A cysteine on a helix, one turn from a glutamine, marks the binding site on our target, a DUF3630 domain-containing protein from Alteromonadaceae. The binder is a nanobody, numbered sequentially rather than by an antibody scheme. Every structure and outcome here is computed, and none has been tested experimentally.

Target sequence: MQQLTTQSLTEALSLSDNGQLMINLPLPATPLAFTRLCEGLGKVFDQPPTELEWGADRAQARYLLPDMDLLLQAEWLCEAMWLTPSGYTQDYQNATEALQALLCRVANE

Starting nanobody: QVQLVESGGGLVQAGGSLRLSCAASGATSSLKLMTWFRQAPGKEREFVAAVNLDVDLPTYLPSVKGRFTISRDNAKNTVYLQMSSLKPEDTAVYYCGGPKRIGVPKKSNIDYWGQGTQVTVSS

Predicted starting complex, target first:
């Protein structure tokens, strides 16, 4: 099992064709594991997670970055986790641009 | 397989300009991102610039934004890095990189590398 380090979390991120940032890791099995994953990603994004919610077949959290708001979603029926910008500054024309800028910023940390 | 070949490196005085090229060959239809990295002596290889090939979207290391411009020639599978206002701190081996997926542009996420081209900026 891969440790949830900043490097391993960073390596798990990839941009999809539809403007989502995929988190290529196994879905967390417990609320505690979900919380630890979200906190680890908070270190990657240099912002703590907020509004963590754990449900029967889905979970979510939010990150409030200076230039965008990110919604993290995990869905067990889809077997996937991803981030979507729920909002971003007018400097970005679309979600793909916002997410690519985020990926570049993370590389420099 | 994808092959990447850098060219255009050299010696230039501070404040000068240089254009690097990265030519891609092989199974290039799978590339969605072309990246530039650099490695100064004794330092880790660091991201410099990238262009998203599907939407022609460039991104830059903050310290080079405004001085470096990444561009491409659609007909040649070639990406360029135009470097201006060069500083001694820009001295490094510059590498072209090609990831299979668009992820965080770190060394560990790059699947194909060129051999590198030396840029030396003298004061």
């Amino acid at each position: 099992m891969q440790q949830l380090t900043t490097q391993s979390l960073t390596e798990a991120l990839s941009l999809s064709d539809n403007g989502q940032l995929m988190i290529n890791l196994p879905l967390p099995a417990t609320p505690l594991a979900f919380t630890r994953l979200c906190e680890g990603l908070g270190k990657v994004f240099d912002q703590p997670p907020t509004e963590l919610e754990w449900g029967a077949d889905r979970a979510q959290a939010r990150y409030l970055l200076p230039d965008m708001d990110l919604l993290l979603q995990a869905e067990w029926l889809c077997e996937a986790m991803w981030l979507t910008p729920s909002g971003y500054t007018q400097d970005y024309q679309n979600a793909t641009e916002a997410l690519q800028a985020l990926l570049c910023r993370v590389a420099n940390e | 397989q994808v092959q990447l070949v850098e060219s255009g490196g050299g010696l230039v005085q501070a404040g000068g300009s240089l254009r690097l090229s990265c030519a891609a060959s092989g199974a290039t239809s799978s590339l969605k991102l072309m990246t530039w990295f650099r490695q100064a002596p004794g330092k880790e290889r660091e991201f410099v610039a990238a262009v998203n090939l599907d939407v022609d979207l460039p991104t830059y290391l903050p310290s080079v934004k405004g001085r470096f411009t990444i561009s491409r020639d659609n007909a040649k599978n070639t990406v360029y890095l135009q470097m201006s206002s060069l500083k001694p701190e820009d001295t490094a081996v510059y590498y072209c990189g090609g990831p299979k997926r668009i992820g965080v542009p770190k060394k560990s996420n790059i699947d194909y590398w060129g051999q590198g081209t030396q840029v030396t900026v003298s004061s």

In the binder's CDR3, I102 pairs backbones with target strand residue L15, while V104 and P105 rest against the helix carrying the target's C104. CDR2 gathers around target Q100, and K32 in CDR1 reaches target D17. Each variant is built on and compared with the baseline, the best design so far. Mutations always refer to the binder.

When you put N52->S + V104->L into the binder, predicted affinity falls sharply. N52 hydrogen-bonds to target Q100, and V104 nestles among target T10, L13, V106 and A107. Serine may be too short or leucine too large, but the variant has no reliable pose to inspect.

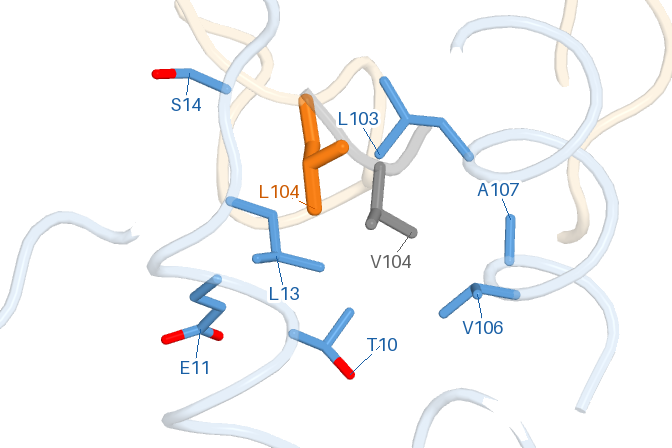
V104->L overlaid on the earlier pose near target T10, L13, V106 and A107, with the old side chain gray, the new one orange and target residues blue. These views use one predicted model apiece and draw its polar contacts as dashes; the text follows the consensus of the predictions, so the two can differ.

For V104->A + N109->H, the binding outlook is likely very negative. Alanine would fill less of the valine's space, while N109 in CDR3 only grazes target T10 and E11. Lost packing is a plausible cause, though the new contacts are uncertain.

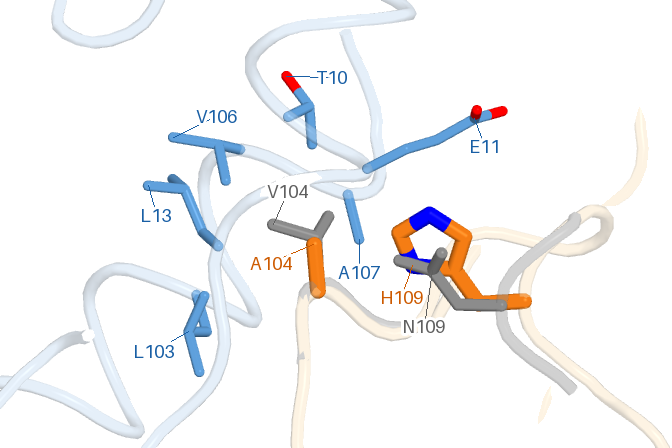
V104->A + N109->H near target T10, E11, L13 and A107.

Put simply, T59->S + V104->M is predicted to make this binder stick far less tightly. T59 in CDR2 leans on target Q100 and C104. Serine removes its methyl group, and methionine puts a long, flexible chain in place of compact valine. Either could spoil the fit.

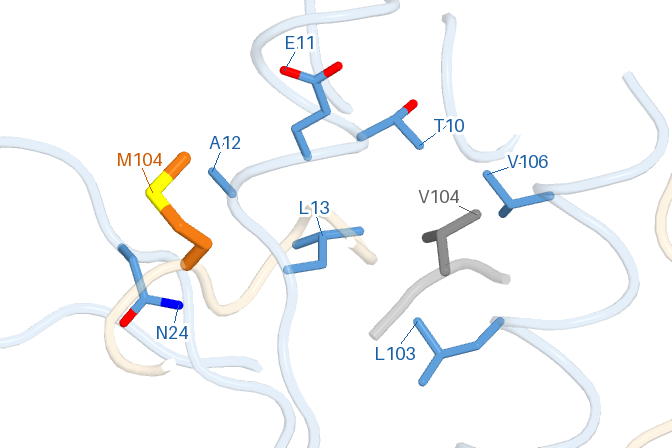
V104->M overlaid on the earlier pose near target T10, L13 and V106.

D54->S + P105->F, placed in the baseline, shifts predicted binding favorably. D54 in CDR2 sits near another negative charge, target D17, whereas serine is neutral and makes no lasting contact. P105 touches target L103, C104 and A107, and the phenylalanine lies against Q100 and C104. Binder T59 trades packing for a hydrogen bond to Q100, and binder K106 leaves target T10. Reduced repulsion, aromatic packing or both may help, and both mutations carry forward.

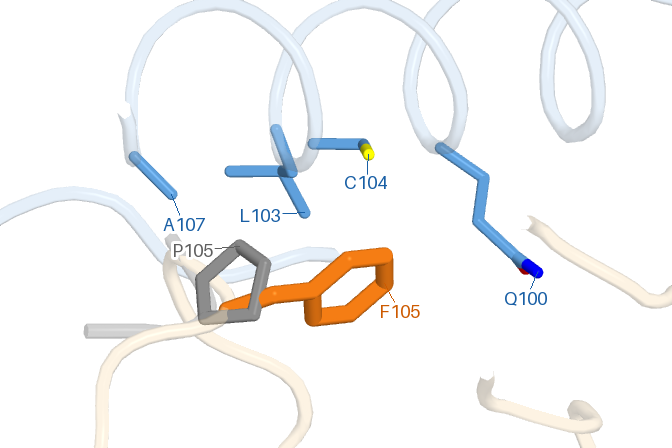
P105->F beside target Q100, L103, C104 and A107.

In the computation, L57->M + G103->V appears to compromise binding severely. L57 in CDR2 covers target T96, E97 and Q100, with a backbone hydrogen bond to Q100, while G103 in CDR3 skims target L13, S14 and L103. The variant cannot be placed reliably, and either change could be responsible.

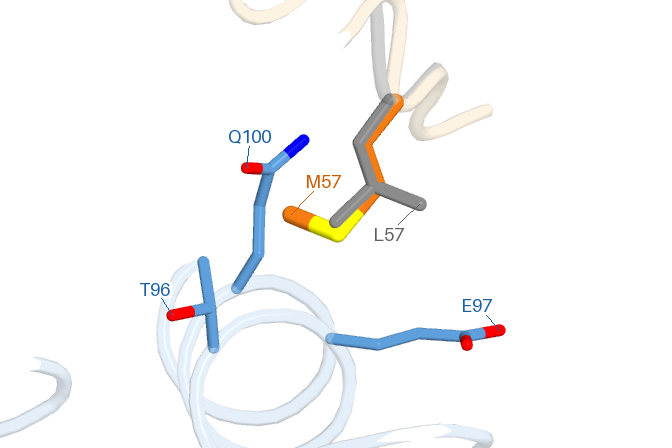
L57->M overlaid on the earlier pose near target T96, E97 and Q100.

When G103->V is applied alone, contact with the target should weaken greatly. This mutation is therefore enough to lose the modelled pose. Glycine hardly touches the target but permits backbone shapes that valine resists, so the difficulty may lie in how this particular loop sequence bends.

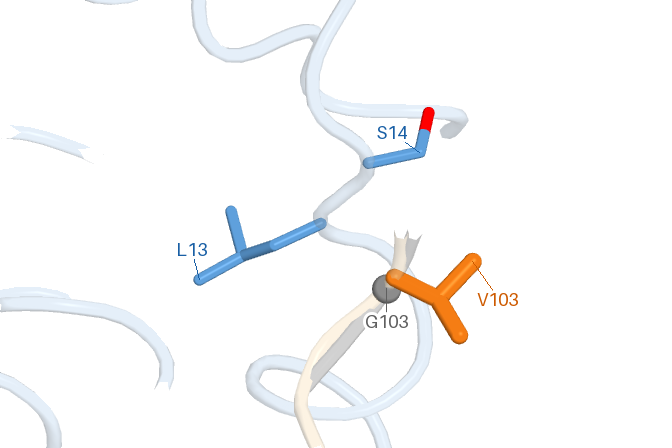
G103->V beside target L13 and S14.

When you introduce V104->I + K106->R, computed affinity drops steeply. Both look conservative: isoleucine adds one carbon to the enclosed valine, and arginine keeps the charge of K106, which rests on target A107. Both also add bulk, for which this part of CDR3 may have little room.

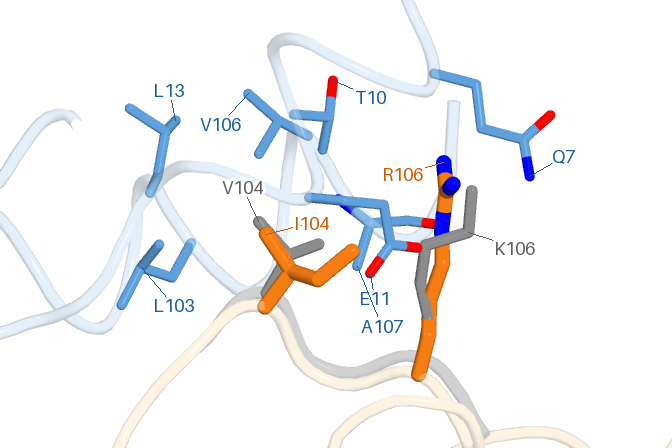
V104->I + K106->R near target T10, E11, V106 and A107.

The predicted outlook for R101->K + I102->L is strongly negative. In CDR3, R101 lies against target S14, and I102 meets target L15 through both side chain and backbone. Charge and hydrophobicity are preserved, so shape may matter, perhaps because beta-branched isoleucine suits strand pairing better than leucine does.

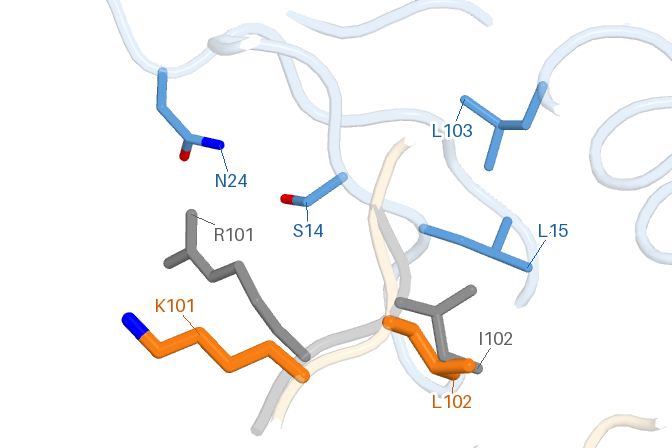
R101->K + I102->L near target S14, L15, N24 and L103.

In short, V55->L + V104->F should make the binder hold much less tightly. V55 in CDR2 has no persistent target contact, while V104 is surrounded by target residues. Crowding by the aromatic ring is the likelier explanation, although the pair does not isolate it.

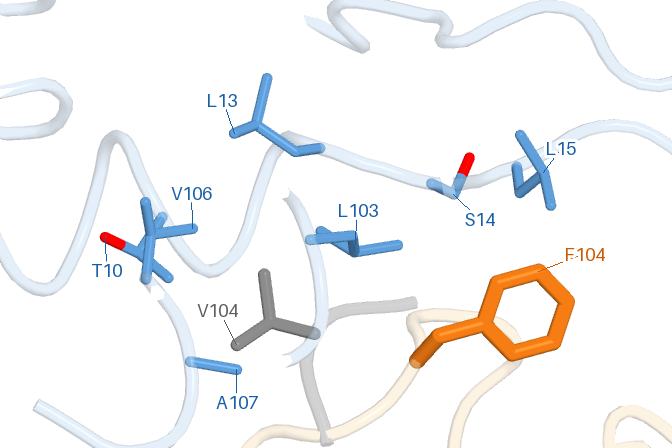
V104->F among target T10, L13, L103, V106 and A107.

K32->Y, placed in the baseline, shifts modelled binding very unfavorably. The lysine forms a salt bridge with target D17, and with tyrosine no dependable pose emerges. A neutral ring cannot supply the complementary charge, which suggests that this ion pair is an anchor.

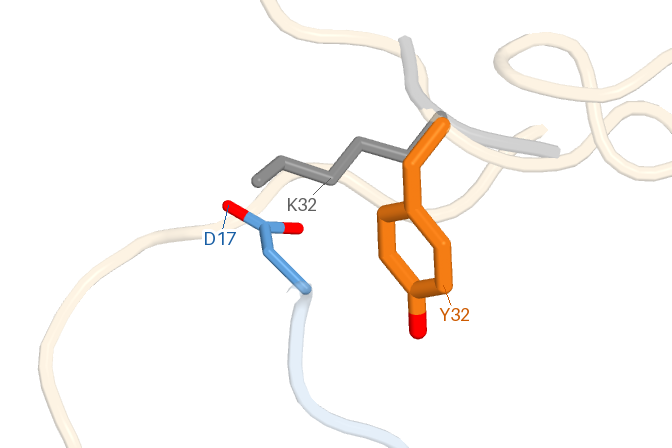
K32->Y overlaid on the earlier pose beside target D17.

By prediction, P99->L + G103->V appears to boost binding greatly. Position 99 in CDR3 makes no stable target contact before or after, but V103 now packs against target S14, which binder R101 releases. Binder F105 moves from target Q100 to L103, and binder N52 gains packing on Q100 as L57 loses it.

Recall that G103->V alone is very damaging in this same baseline, so P99->L makes the difference. Removing the rigid proline may free the loop to accommodate valine, though we have not seen what leucine does by itself. Both mutations join the baseline.

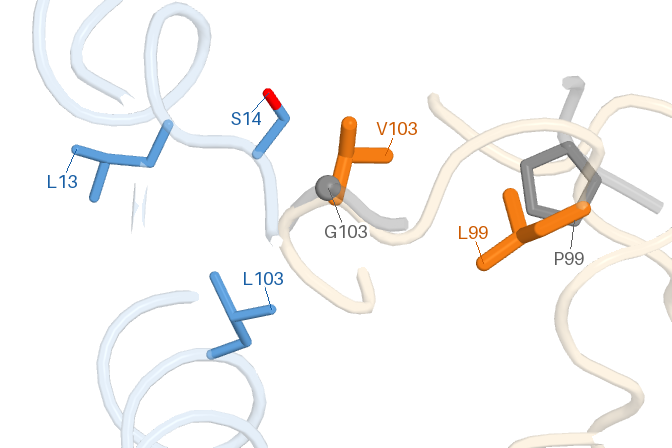
P99->L + G103->V with target L13, S14 and L103.

With N52->K + I102->A applied, the hold on the target should weaken drastically. N52 both packs and hydrogen-bonds at target Q100, a spacing that long lysine may not match. Alanine keeps the backbone groups that pair with target L15 but removes most of the side chain resting on it.

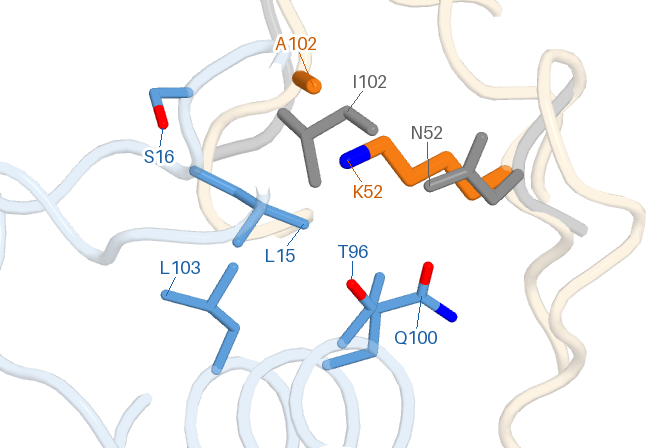
N52->K + I102->A overlaid on the earlier pose near target L15, Q100 and L103.

When you put in T59->K + V104->L, expected affinity falls a long way. T59 hydrogen-bonds to target Q100 and touches C104, while V104 now sits against target T10, V106 and A107. Each mutation replaces a short, beta-branched residue with a longer one, and either may overfill its space.

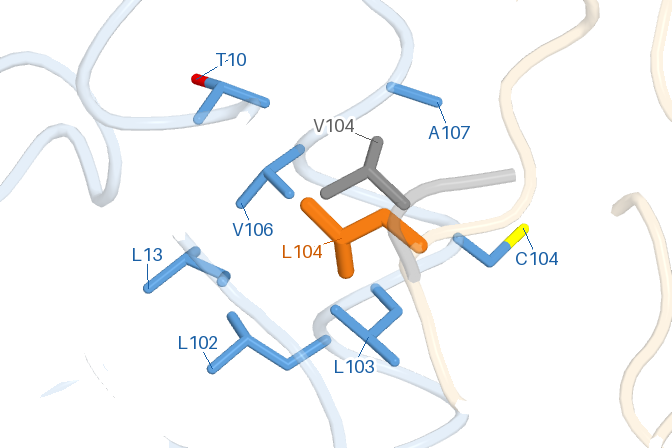
V104->L overlaid on the earlier pose near target T10, V106 and A107.

For T28->I, the computed outlook is neutral. Neither threonine nor isoleucine at this CDR1 position keeps contact with the target, so the added hydrophobic surface presumably has nothing to meet. The baseline keeps T28.

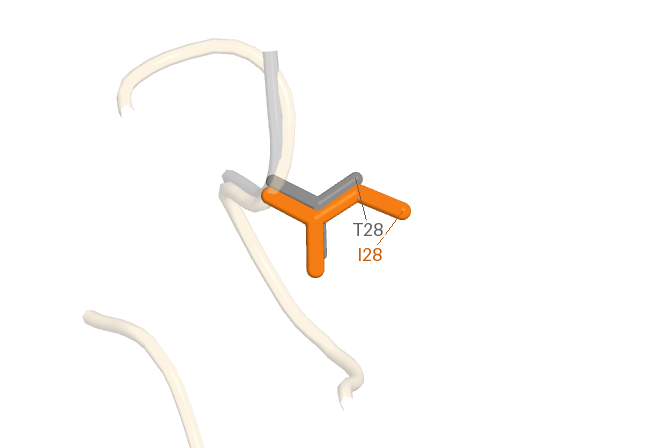
T28->I, with no target residue close enough to be drawn.

Put simply, L57->I is predicted to make the binder stick more tightly. Isoleucine retains the packing on target T96 and E97 and the backbone hydrogen bond to Q100. It also packs against Q100, while binder N52 gives up that packing and keeps its hydrogen bond. Branching nearer the backbone seems to suit this helix surface, and I57 carries forward.

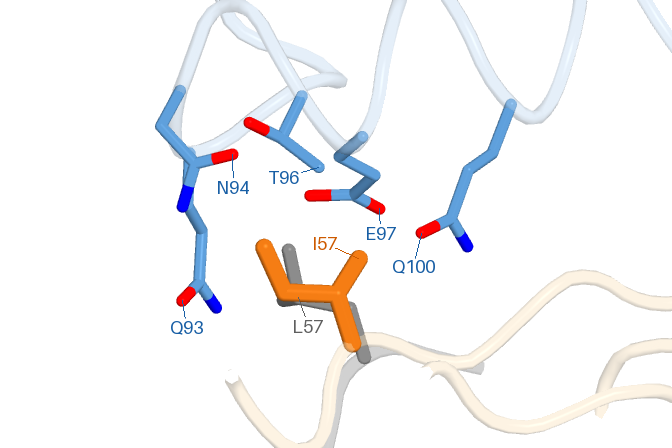
L57->I beside target T96, E97 and Q100.

I57->R, placed in the new baseline, shifts predicted binding sharply for the worse. Target E97 might seem to invite a positive charge, yet no convincing pose results. Arginine probably cannot reproduce the compact packing of isoleucine across target T96, E97 and Q100.

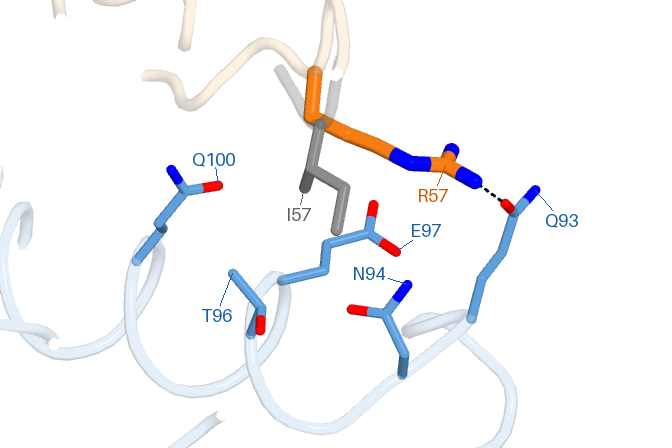
I57->R near target N94, T96, E97 and Q100.

As modelled, I102->F appears to compromise binding badly. Isoleucine fits against target L15 while their backbones hydrogen-bond. A bulky ring may push those backbones apart, although the variant's placement is too uncertain to confirm this.

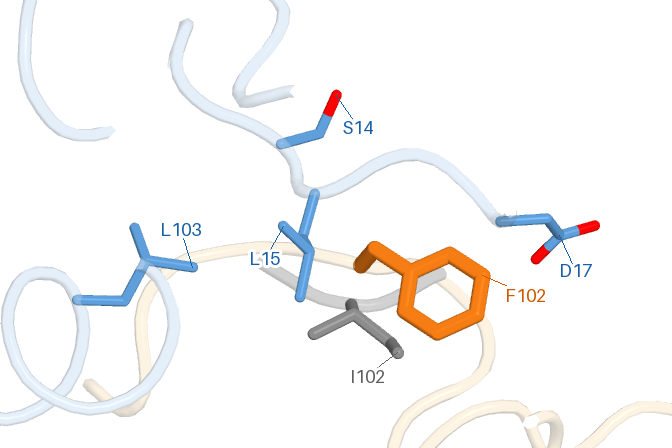
I102->F near target S14, L15, D17 and L103.

The best design carries D54->S + L57->I + P99->L + G103->V + P105->F and is predicted to bind far better than the starting nanobody, with a confidently modelled interface.

Final sequence: QVQLVESGGGLVQAGGSLRLSCAASGATSSLKLMTWFRQAPGKEREFVAAVNLSVDIPTYLPSVKGRFTISRDNAKNTVYLQMSSLKPEDTAVYYCGGLKRIVVFKKSNIDYWGQGTQVTVSS

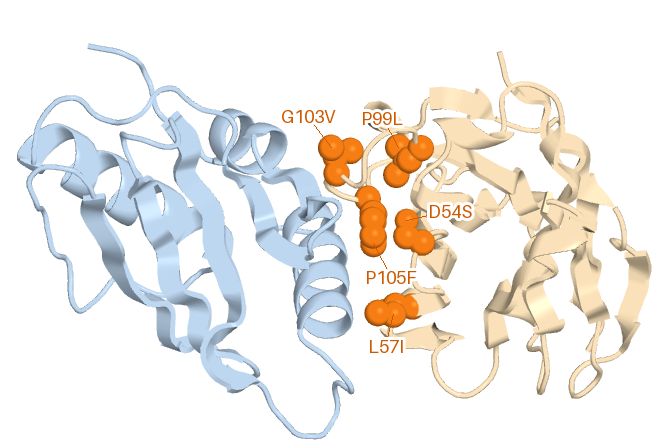
The final complex, with the target pale blue, the binder pale orange and side chains that differ from the start as orange spheres.

What does this target want? Along its strand and the adjoining loop, the predictions favor binder K32 opposite D17, I102 paired with L15, and V103 on S14, provided L99 accompanies it. Around target Q100 they favor compact, hydrophobic I57 and the short hydrogen-bonding side chains of N52 and T59. Target C104 is covered by the binder's aromatic F105 and framework F47, while binder V104 fits among target T10, V106 and A107.

The predictions argue against losing the charge at binder position 32, putting arginine at 57 or adding a ring at 102. Every replacement tried for V104 also fares poorly, though always alongside another mutation, and an acid near target D17 may be best avoided. Overall, they favor short, branched side chains fitted closely to the strand and helix, with aromatic cover over the cysteine and a positive charge facing the aspartate.